Target, a DUF1918 domain-containing protein from Actinomycetes: MKAHVGDFLVVKGTTTDQHEQHAEIIGVRAEDGSPPYEVRWLGNGHEATVYPGTDALVVSAAEHAHAAERERH

Starting antibody Fv, heavy and light variable domains: VH: EVQLVQSGAEVKKPGESLKISCKGSGYTFTDGLIGWVRQMPGKGLEWMGIIFPDDSDTRYSPSFQGQVTISADKSISTAYLQWSSLKASDTAMYYCARNGGNPYDVTTYAYWGQGTLVTVSS VL: QSVLTQPPSVSGAPGQRVTISCTGSSSNIGGGLIVHWYQQLPGTAPKLLIYGNNSRASGVPDRFSGSKSGTSASLAITGLQSEDEADYYCQSHGDGNVFNVFGGGTKLTVL

Modelled complex:
Amino acid sequence: MKAHVGDFLVVKGTTTDQHEQHAEIIGVRAEDGSPPYEVRWLGNGHEATVYPGTDALVVSAAEHAHAAERERH
Amino acid sequence: EVQLVQSGAEVKKPGESLKISCKGSGYTFTDGLIGWVRQMPGKGLEWMGIIFPDDSDTRYSPSFQGQVTISADKSISTAYLQWSSLKASDTAMYYCARNGGNPYDVTTYAYWGQGTLVTVSS
Amino acid sequence: QSVLTQPPSVSGAPGQRVTISCTGSSSNIGGGLIVHWYQQLPGTAPKLLIYGNNSRASGVPDRFSGSKSGTSASLAITGLQSEDEADYYCQSHGDGNVFNVFGGGTKLTVL
Repeated sequence: MKAHVGDFLVVKGTTTDQHEQHAEIIGVRAEDGSPPYEVRWLGNGHEATVYPGTDALVVSAAEHAHAAERERH
Repeated sequence: EVQLVQSGAEVKKPGESLKISCKGSGYTFTDGLIGWVRQMPGKGLEWMGIIFPDDSDTRYSPSFQGQVTISADKSISTAYLQWSSLKASDTAMYYCARNGGNPYDVTTYAYWGQGTLVTVSS
Repeated sequence: QSVLTQPPSVSGAPGQRVTISCTGSSSNIGGGLIVHWYQQLPGTAPKLLIYGNNSRASGVPDRFSGSKSGTSASLAITGLQSEDEADYYCQSHGDGNVFNVFGGGTKLTVL
């Protein structure tokens, strides 16, 4: 998994009642872009250091914006 | 209620082996990590390492790599800290801790065990 | 030595404000790393106090606050009370796969 600052982390919910969780990647320590990442969760604005699991995806800001436009329609 | 219950105090001699435990309850044990923290008498907190119980992925502080073994048995919701040969310098309080909230948060220790005092003396 | 430096002790009178510093470098706190704070009352396990730089853990009074600026983080305690007498630790991510580094700790004495 590789990421850059400004990418988004998308984590699927674990139950049918949980929505996808989205976070902005605000820090990447490793030069190769590997985890862990500093993130800001969009739902509550809390910042954290995360090591993503296999159920998480890194998407570019452009891809994240395009996905949001499709969901609005 | 999230709880971490650690095994009782130990009095040991140099060269003996030891395995102490940390049993989690009140949450899904595989949905996070367990960290181990040492506190030598009168000293500060030292991170020893973490384990992700779901797949047993384990990460050590460089100071503890090769000095201890961290393991877990997810079938009984228990993490372990183990020495093959204790030294007097291993005399300390040992805490287990669990991350809070989000299962991917690797630095926020929201829940702590009561500690296990290990005394190693001849 | 800890990569995160805290004063060994601080003191204050009841009702006063105290701050506890946690000084790092441009490669950690100055590079945007997240800082947490823990309180350890005498004879007890540590307790999460502040997480995510400035968020209070459940049950923590609003007289405790965290901040981060430049290469340092700070814990502020206003309206100081005798039960605040404890050891306080900052904590952040280390280099690479070193997921946690604690500061050396600060003993708060309430006079």

Residues are numbered sequentially along each chain, not by an antibody scheme. The site centres on the target strand from His46 to Val50 and the loop that follows it, with target Arg29, Pro36, Glu38 and Trp41 alongside. In the starting design, CDR-H3 pairs with the target backbone at Thr49 and Tyr51, while the light chain covers the surface from target Arg29 across to His46 and Glu47.

Each step mutates the best design so far, called the reference, and is compared with it. All structures are computed rather than measured, as is every verdict on whether binding rises, falls or holds.

## Step 1: light Ser55Asn

Light Ser55, in CDR-L2, only grazes target His46. In silico, the affinity of the Ser55Asn variant improves over that of the starting design. The asparagine hydrogen-bonds to target His46 and rests against it, probably because the longer amide side chain spans a gap that serine leaves open. This variant becomes the reference.

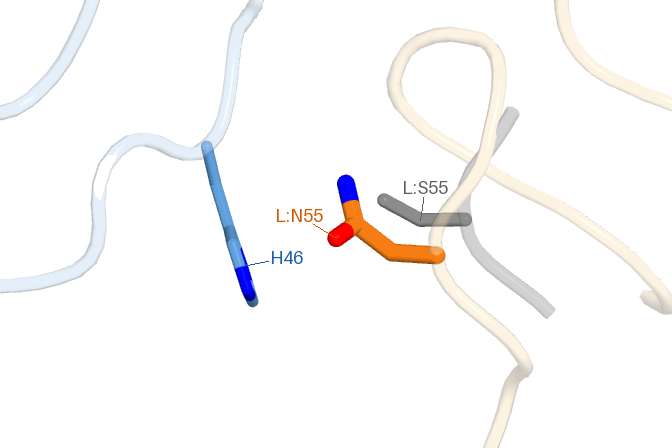
Light Ser55Asn beside target His46, with the old side chain in gray, the new one in orange and the target in blue. Each close-up shows one of several predicted models, with close polar atoms joined by dashes; the discussion ignores those that don't recur across predictions.

## Step 2: light Gly32Val

Light Gly32, in CDR-L1, makes only marginal contact with target Glu38. Mutation to valine is predicted to help binding. The new side chain lies against target Ile26 and Glu38. Nearby contacts shift: light His93 gains target Arg29, light Ser27 loses its backbone hydrogen bond to that arginine, and light Leu33 leaves target Arg29 and Glu38. The added nonpolar packing appears to outweigh these losses, and the valine is carried forward.

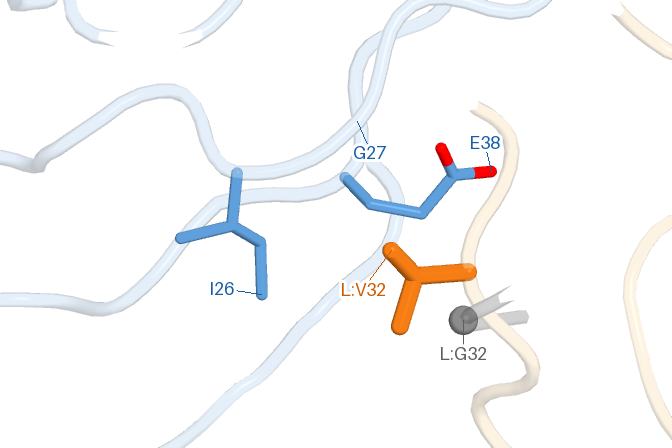
Light Gly32Val with target Ile26, Gly27 and Glu38.

## Step 3: heavy Val106Trp

Heavy Val106, in CDR-H3, shares a backbone hydrogen bond with target Thr49 and sits against target Thr49 and Tyr51. Introduced here, tryptophan severely compromises the predicted affinity. It still touches target Tyr51 but loses both interactions with Thr49, and heavy Asn102 separates from target Trp41. New contacts between light His93 and target Tyr51 do not compensate. The indole is probably too bulky to let the two backbones pair, and the valine stays.

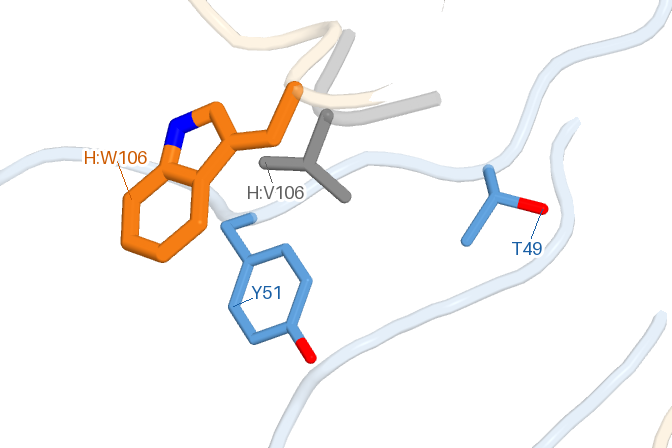
Heavy Val106Trp with target Thr49 and Tyr51.

## Step 4: light Ile34Tyr

Light Ile34, in CDR-L1, nestles among target Glu38, Glu47 and Ala48. Against the reference, Ile34Tyr is computed to bind far worse. The variant cannot be placed reliably on the target, so its contacts are unknown. A space that suits a compact aliphatic side chain may be unable to take a long, rigid ring. The reference is unchanged.

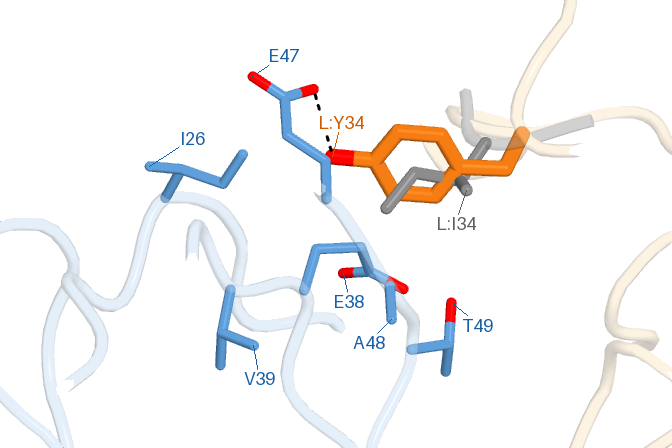
Light Ile34Tyr with target Ile26, Glu38, Val39, Glu47, Ala48 and Thr49.

## Step 5: light Asn55Tyr

Light Asn55 both hydrogen-bonds to target His46 and packs against it. The modelled affinity of the Asn55Tyr variant is on par with that of the reference. Tyrosine keeps the packing and directs its hydrogen bond to the backbone of target Gly45 instead. The position seems to accept neutral side chains of quite different sizes that cover the histidine and find a polar partner. With no clear gain, asparagine is retained.

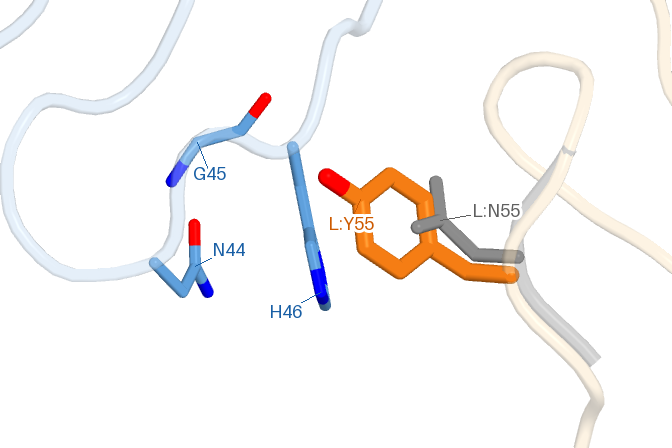
Light Asn55Tyr with target Asn44, Gly45 and His46.

## Step 6: light Gly30Trp + light Ile34Lys

Both mutations fall in CDR-L1, where light Gly30 forms a main-chain hydrogen bond with target Val28 and light Ile34 contacts target Glu38, Glu47 and Ala48. Together they are predicted to hurt binding badly. No dependable binding geometry emerges, although lysine might seem a natural partner for two glutamates. Tryptophan could distort the loop, or lysine could sacrifice nonpolar packing, but the effects cannot be separated. Neither mutation is kept.

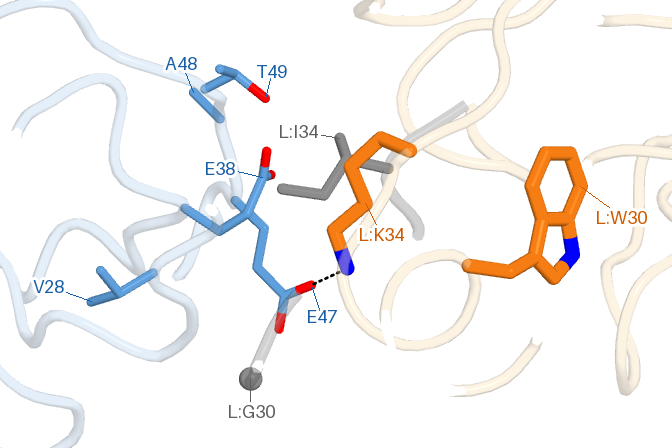
Light Gly30Trp + light Ile34Lys with target Val28, Glu38, Glu47, Ala48 and Thr49.

## Step 7: light Phe99Leu

Light Phe99, in CDR-L3, leans on target Tyr51. With leucine in its place, the predicted affinity is essentially conserved. The leucine contacts target Pro36 instead, and light His93 gains a hydrogen bond to target Arg29. One hydrophobic contact appears to substitute for another, suggesting that an aromatic ring is not essential here. The reference keeps phenylalanine.

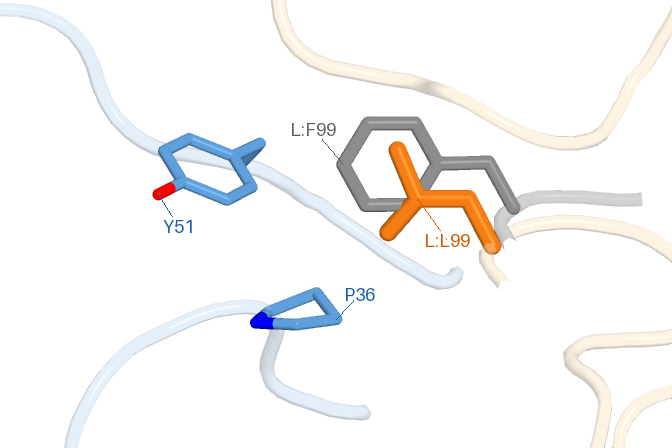
Light Phe99Leu with target Pro36 and Tyr51.

## Step 8: heavy Thr107Asp + light Val32Gly

Heavy Thr107, in CDR-H3, touches target Thr49, and light Val32 covers target Ile26 and Glu38. Relative to the reference, the double mutant is computed to bind worse. Heavy Asp107 trades packing for a hydrogen bond to target Thr49, while light Gly32 loses target Ile26 and scarcely reaches Glu38. Light Leu33 replaces light His93 against target Arg29. Because the glycine reverses step 2, it is the likely source of the decline, though the effect of the aspartate is not isolated. The pair is not adopted.

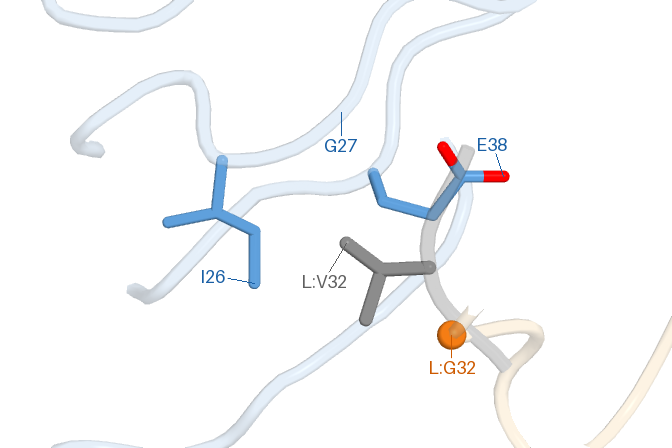
Light Val32Gly with target Ile26, Gly27 and Glu38.

## Step 9: heavy Tyr104Phe + light Ile34Gln

Heavy Tyr104, in CDR-H3, lies against target Val11, Val50, Tyr51, Pro52 and Gly53, pairs with the backbone of target Tyr51 and hydrogen-bonds to target Asp55. Light Ile34 sits among target Glu38, Glu47 and Ala48. In silico, the affinity of this variant declines steeply from the reference, and its position on the target is uncertain. Phenylalanine lacks the hydroxyl that can bond to an aspartate, and glutamine puts a polar amide where an aliphatic group packed. Either or both could be responsible, and neither is retained.

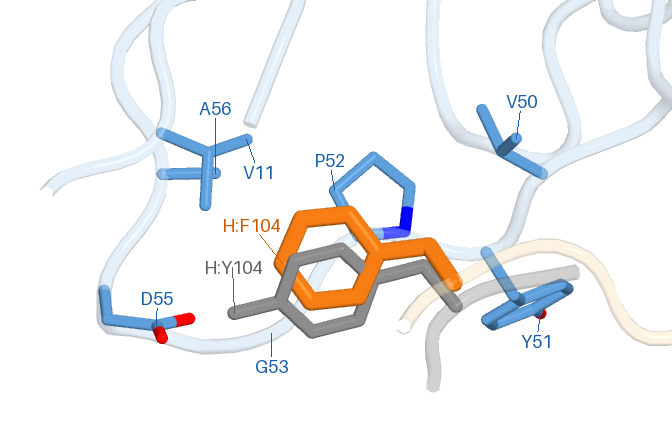
Heavy Tyr104Phe with target Val11, Val50 to Gly53, Asp55 and Ala56.

## Step 10: heavy Thr107Asp + light His93Leu

Heavy Thr107 and light His93, in CDR-L3, meet at target Thr49, and the histidine also touches target Arg29 and Pro36. Mutating the two together is predicted to help binding. Heavy Asp107 both hydrogen-bonds to target Thr49 and packs against it. Light Leu93 keeps the histidine's partners and adds a backbone hydrogen bond to target Arg29. Elsewhere, heavy Phe52 reaches target Tyr51, and heavy Asn102 reaches target Ala48.

Leucine may fit the proline ring and neighbouring aliphatic surfaces better, letting the heavy chain settle closer. Neither mutation is tested alone, however, so the gain belongs to the pair. Both enter the reference.

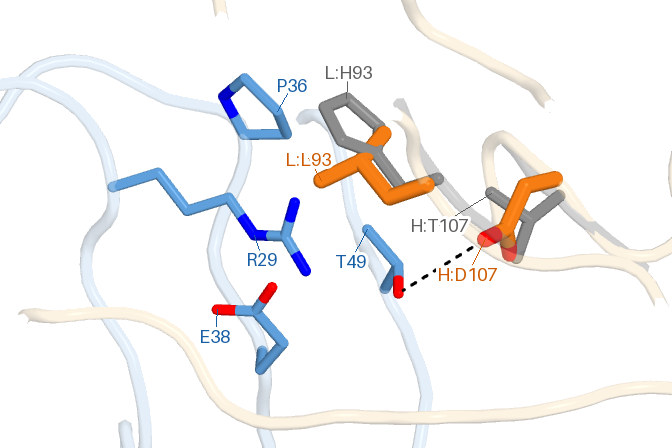
Heavy Thr107Asp + light His93Leu with target Arg29, Pro36, Glu38 and Thr49.

## Step 11: heavy Phe52Ser

Heavy Phe52, in CDR-H2, now rests against target Tyr51. Introducing serine greatly compromises the expected affinity. The small side chain has no stable contact with the target, and heavy Asn102 loses target Ala48, although light Tyr51 gains a hydrogen bond to target His46. The phenyl ring probably helps bury the target tyrosine and may also support CDR-H3. It remains in the reference.

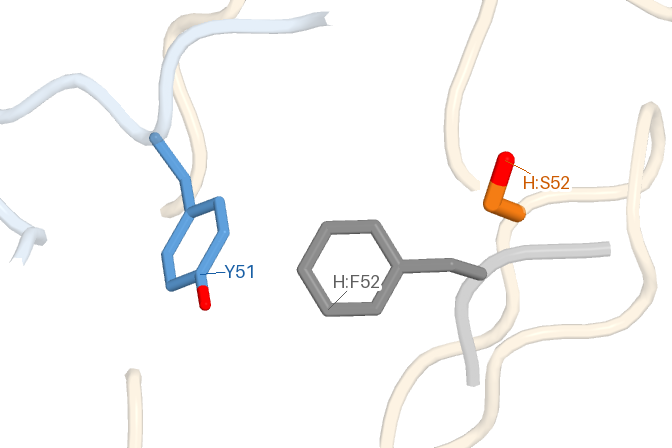
Heavy Phe52Ser with target Tyr51.

## Step 12: heavy Tyr104Arg

In the current reference, heavy Tyr104 contacts target Val11, Val50 through Gly53, and Ala56, with hydrogen bonds to target Asp55 and the Tyr51 backbone. By comparison, Tyr104Arg is computed to bind worse. Arginine preserves the backbone pairing and the packing with target Tyr51 and Gly53, but gives up the rest.

The surroundings also adjust. Heavy Arg59 meets target Tyr51, and heavy Asn102 and Asp105 hydrogen-bond to target Gln21 and Trp41, respectively, while heavy Asn102 leaves target Ala48 and heavy Pro103 leaves target Trp41. A flexible, charged side chain apparently fills this largely nonpolar recess less well than tyrosine, which is kept.

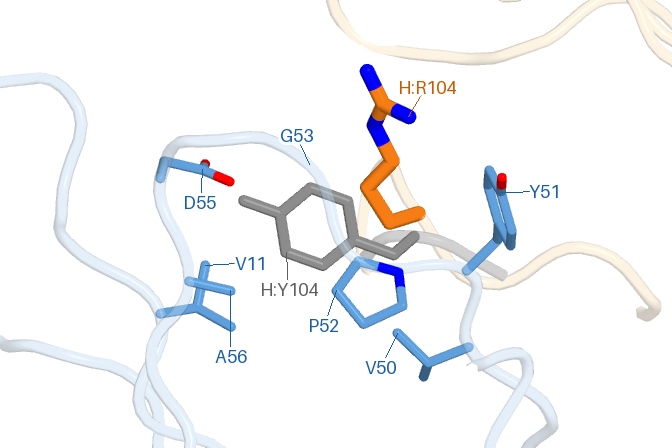
Heavy Tyr104Arg with target Val11, Val50 to Gly53, Asp55 and Ala56.

## Step 13: heavy Tyr104Lys

Lysine replaces the same heavy Tyr104, which bridges target Val11 and the target segment from Val50 to Ala56. The modelled affinity falls far below that of the reference. Lysine keeps the backbone pairing, touches target Val11 and Val50 and forms a salt bridge with target Asp55, but no longer packs against target Tyr51, Pro52, Gly53 or Ala56. Neighbouring CDR-H3 contacts shift much as they do with arginine. A charge pair thus seems a poor substitute for a broad, flat surface against the target loop. The mutation is not adopted.

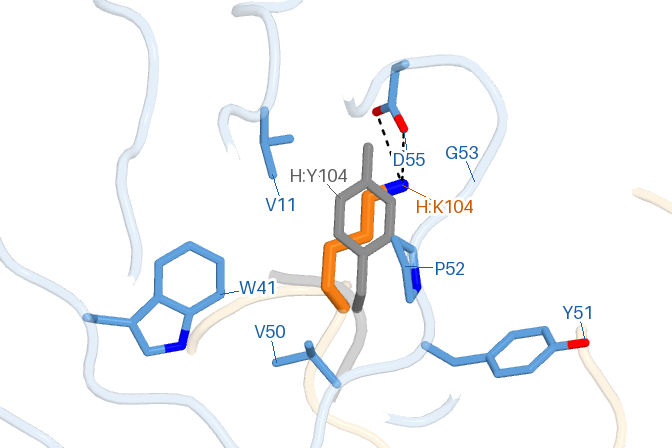
Heavy Tyr104Lys with target Val11, Trp41, Val50 to Gly53 and Asp55.

## Step 14: light Asn55Asp

Light Asn55 lies against target His46 and hydrogen-bonds to it. Exchanging it for the similarly sized aspartate is predicted to hurt binding greatly. A hydrogen bond to the histidine survives, but the packing is lost, as is a salt bridge between framework residue light Lys68 and target Glu47. Light Asn28 and heavy Asn102 also lose target Arg29 and Ala48, respectively. The new negative charge may repel target Glu47 or compete with it for the lysine, which would explain why neutral tyrosine is tolerated here. Asparagine stays.

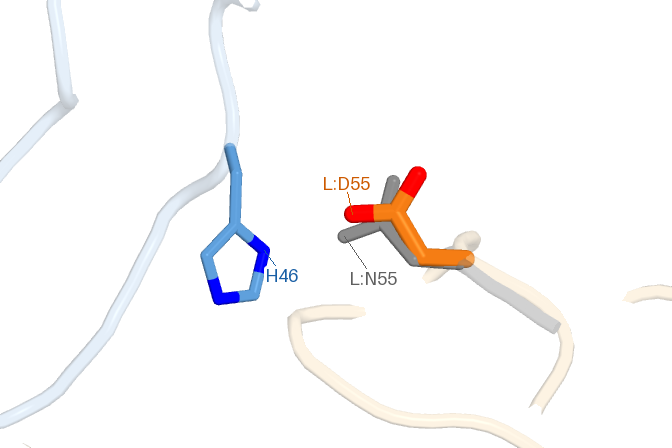
Light Asn55Asp with target His46.

## Step 15: heavy Asp105Phe

Heavy Asp105, in CDR-H3, only brushes target Ala48, Thr49 and Val50. Placed here, phenylalanine gives a severely compromised predicted affinity. The complex is too uncertain for contacts to explain the loss. One possibility is that a large ring between heavy Tyr104 and Val106 disturbs the pairing of both with the target backbone. The reference is unchanged.

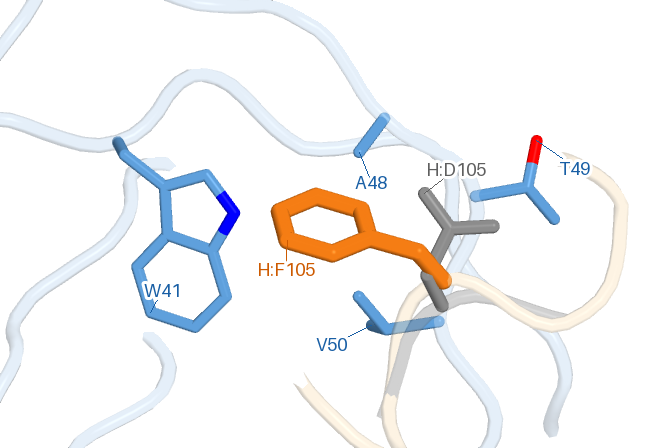
Heavy Asp105Phe with target Trp41, Ala48, Thr49 and Val50.

## The resulting design and the preferences of the site

The best design of the series is the reference from step 10, carrying light Gly32Val + light Ser55Asn + light His93Leu + heavy Thr107Asp. It is predicted to bind far better than the starting design, and its interface is modelled with moderate confidence.

Its sequence is: VH: EVQLVQSGAEVKKPGESLKISCKGSGYTFTDGLIGWVRQMPGKGLEWMGIIFPDDSDTRYSPSFQGQVTISADKSISTAYLQWSSLKASDTAMYYCARNGGNPYDVDTYAYWGQGTLVTVSS VL: QSVLTQPPSVSGAPGQRVTISCTGSSSNIGGVLIVHWYQQLPGTAPKLLIYGNNNRASGVPDRFSGSKSGTSASLAITGLQSEDEADYYCQSLGDGNVFNVFGGGTKLTVL

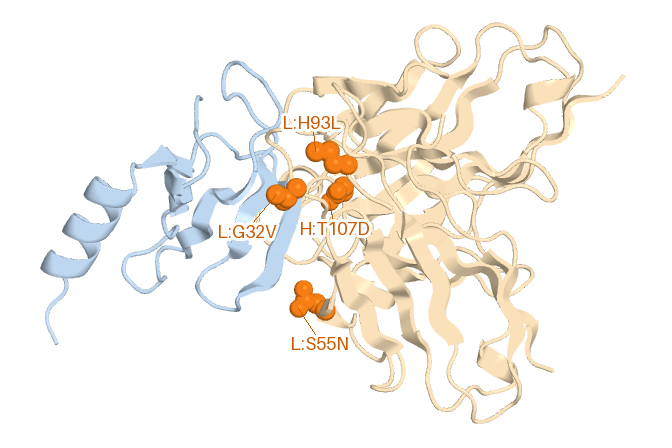
The whole final complex, with the target in pale blue, the binder in pale orange and the side chains that differ from the start as orange spheres.

The predictions favor a CDR-H3 that pairs with the target backbone at Thr49 and Tyr51. Tyrosine suits heavy 104, where it covers the target loop and reaches Asp55, and compact valine suits heavy 106. The ring of heavy Phe52 adds cover for target Tyr51.

On the light chain, they favor aliphatic side chains even beside charged target residues: valine at 32 against target Ile26 and Glu38, and isoleucine at 34 against target Glu38, Glu47 and Ala48. Light Leu93 and heavy Asp107 are favored as a pair around target Thr49. Light 55 does best with a neutral residue that covers target His46, either asparagine or tyrosine, while light 99 accepts phenylalanine or leucine.

The predictions argue against large rings at heavy 105 or 106, positive residues at heavy 104, a negative charge at light 55, and shrinking heavy Phe52 or light Val32. Every variant lacking light Ile34 also fares far worse, although only tyrosine is tested there alone. Overall, they favor close packing that preserves the backbone pairing over charge matching at the expense of fit.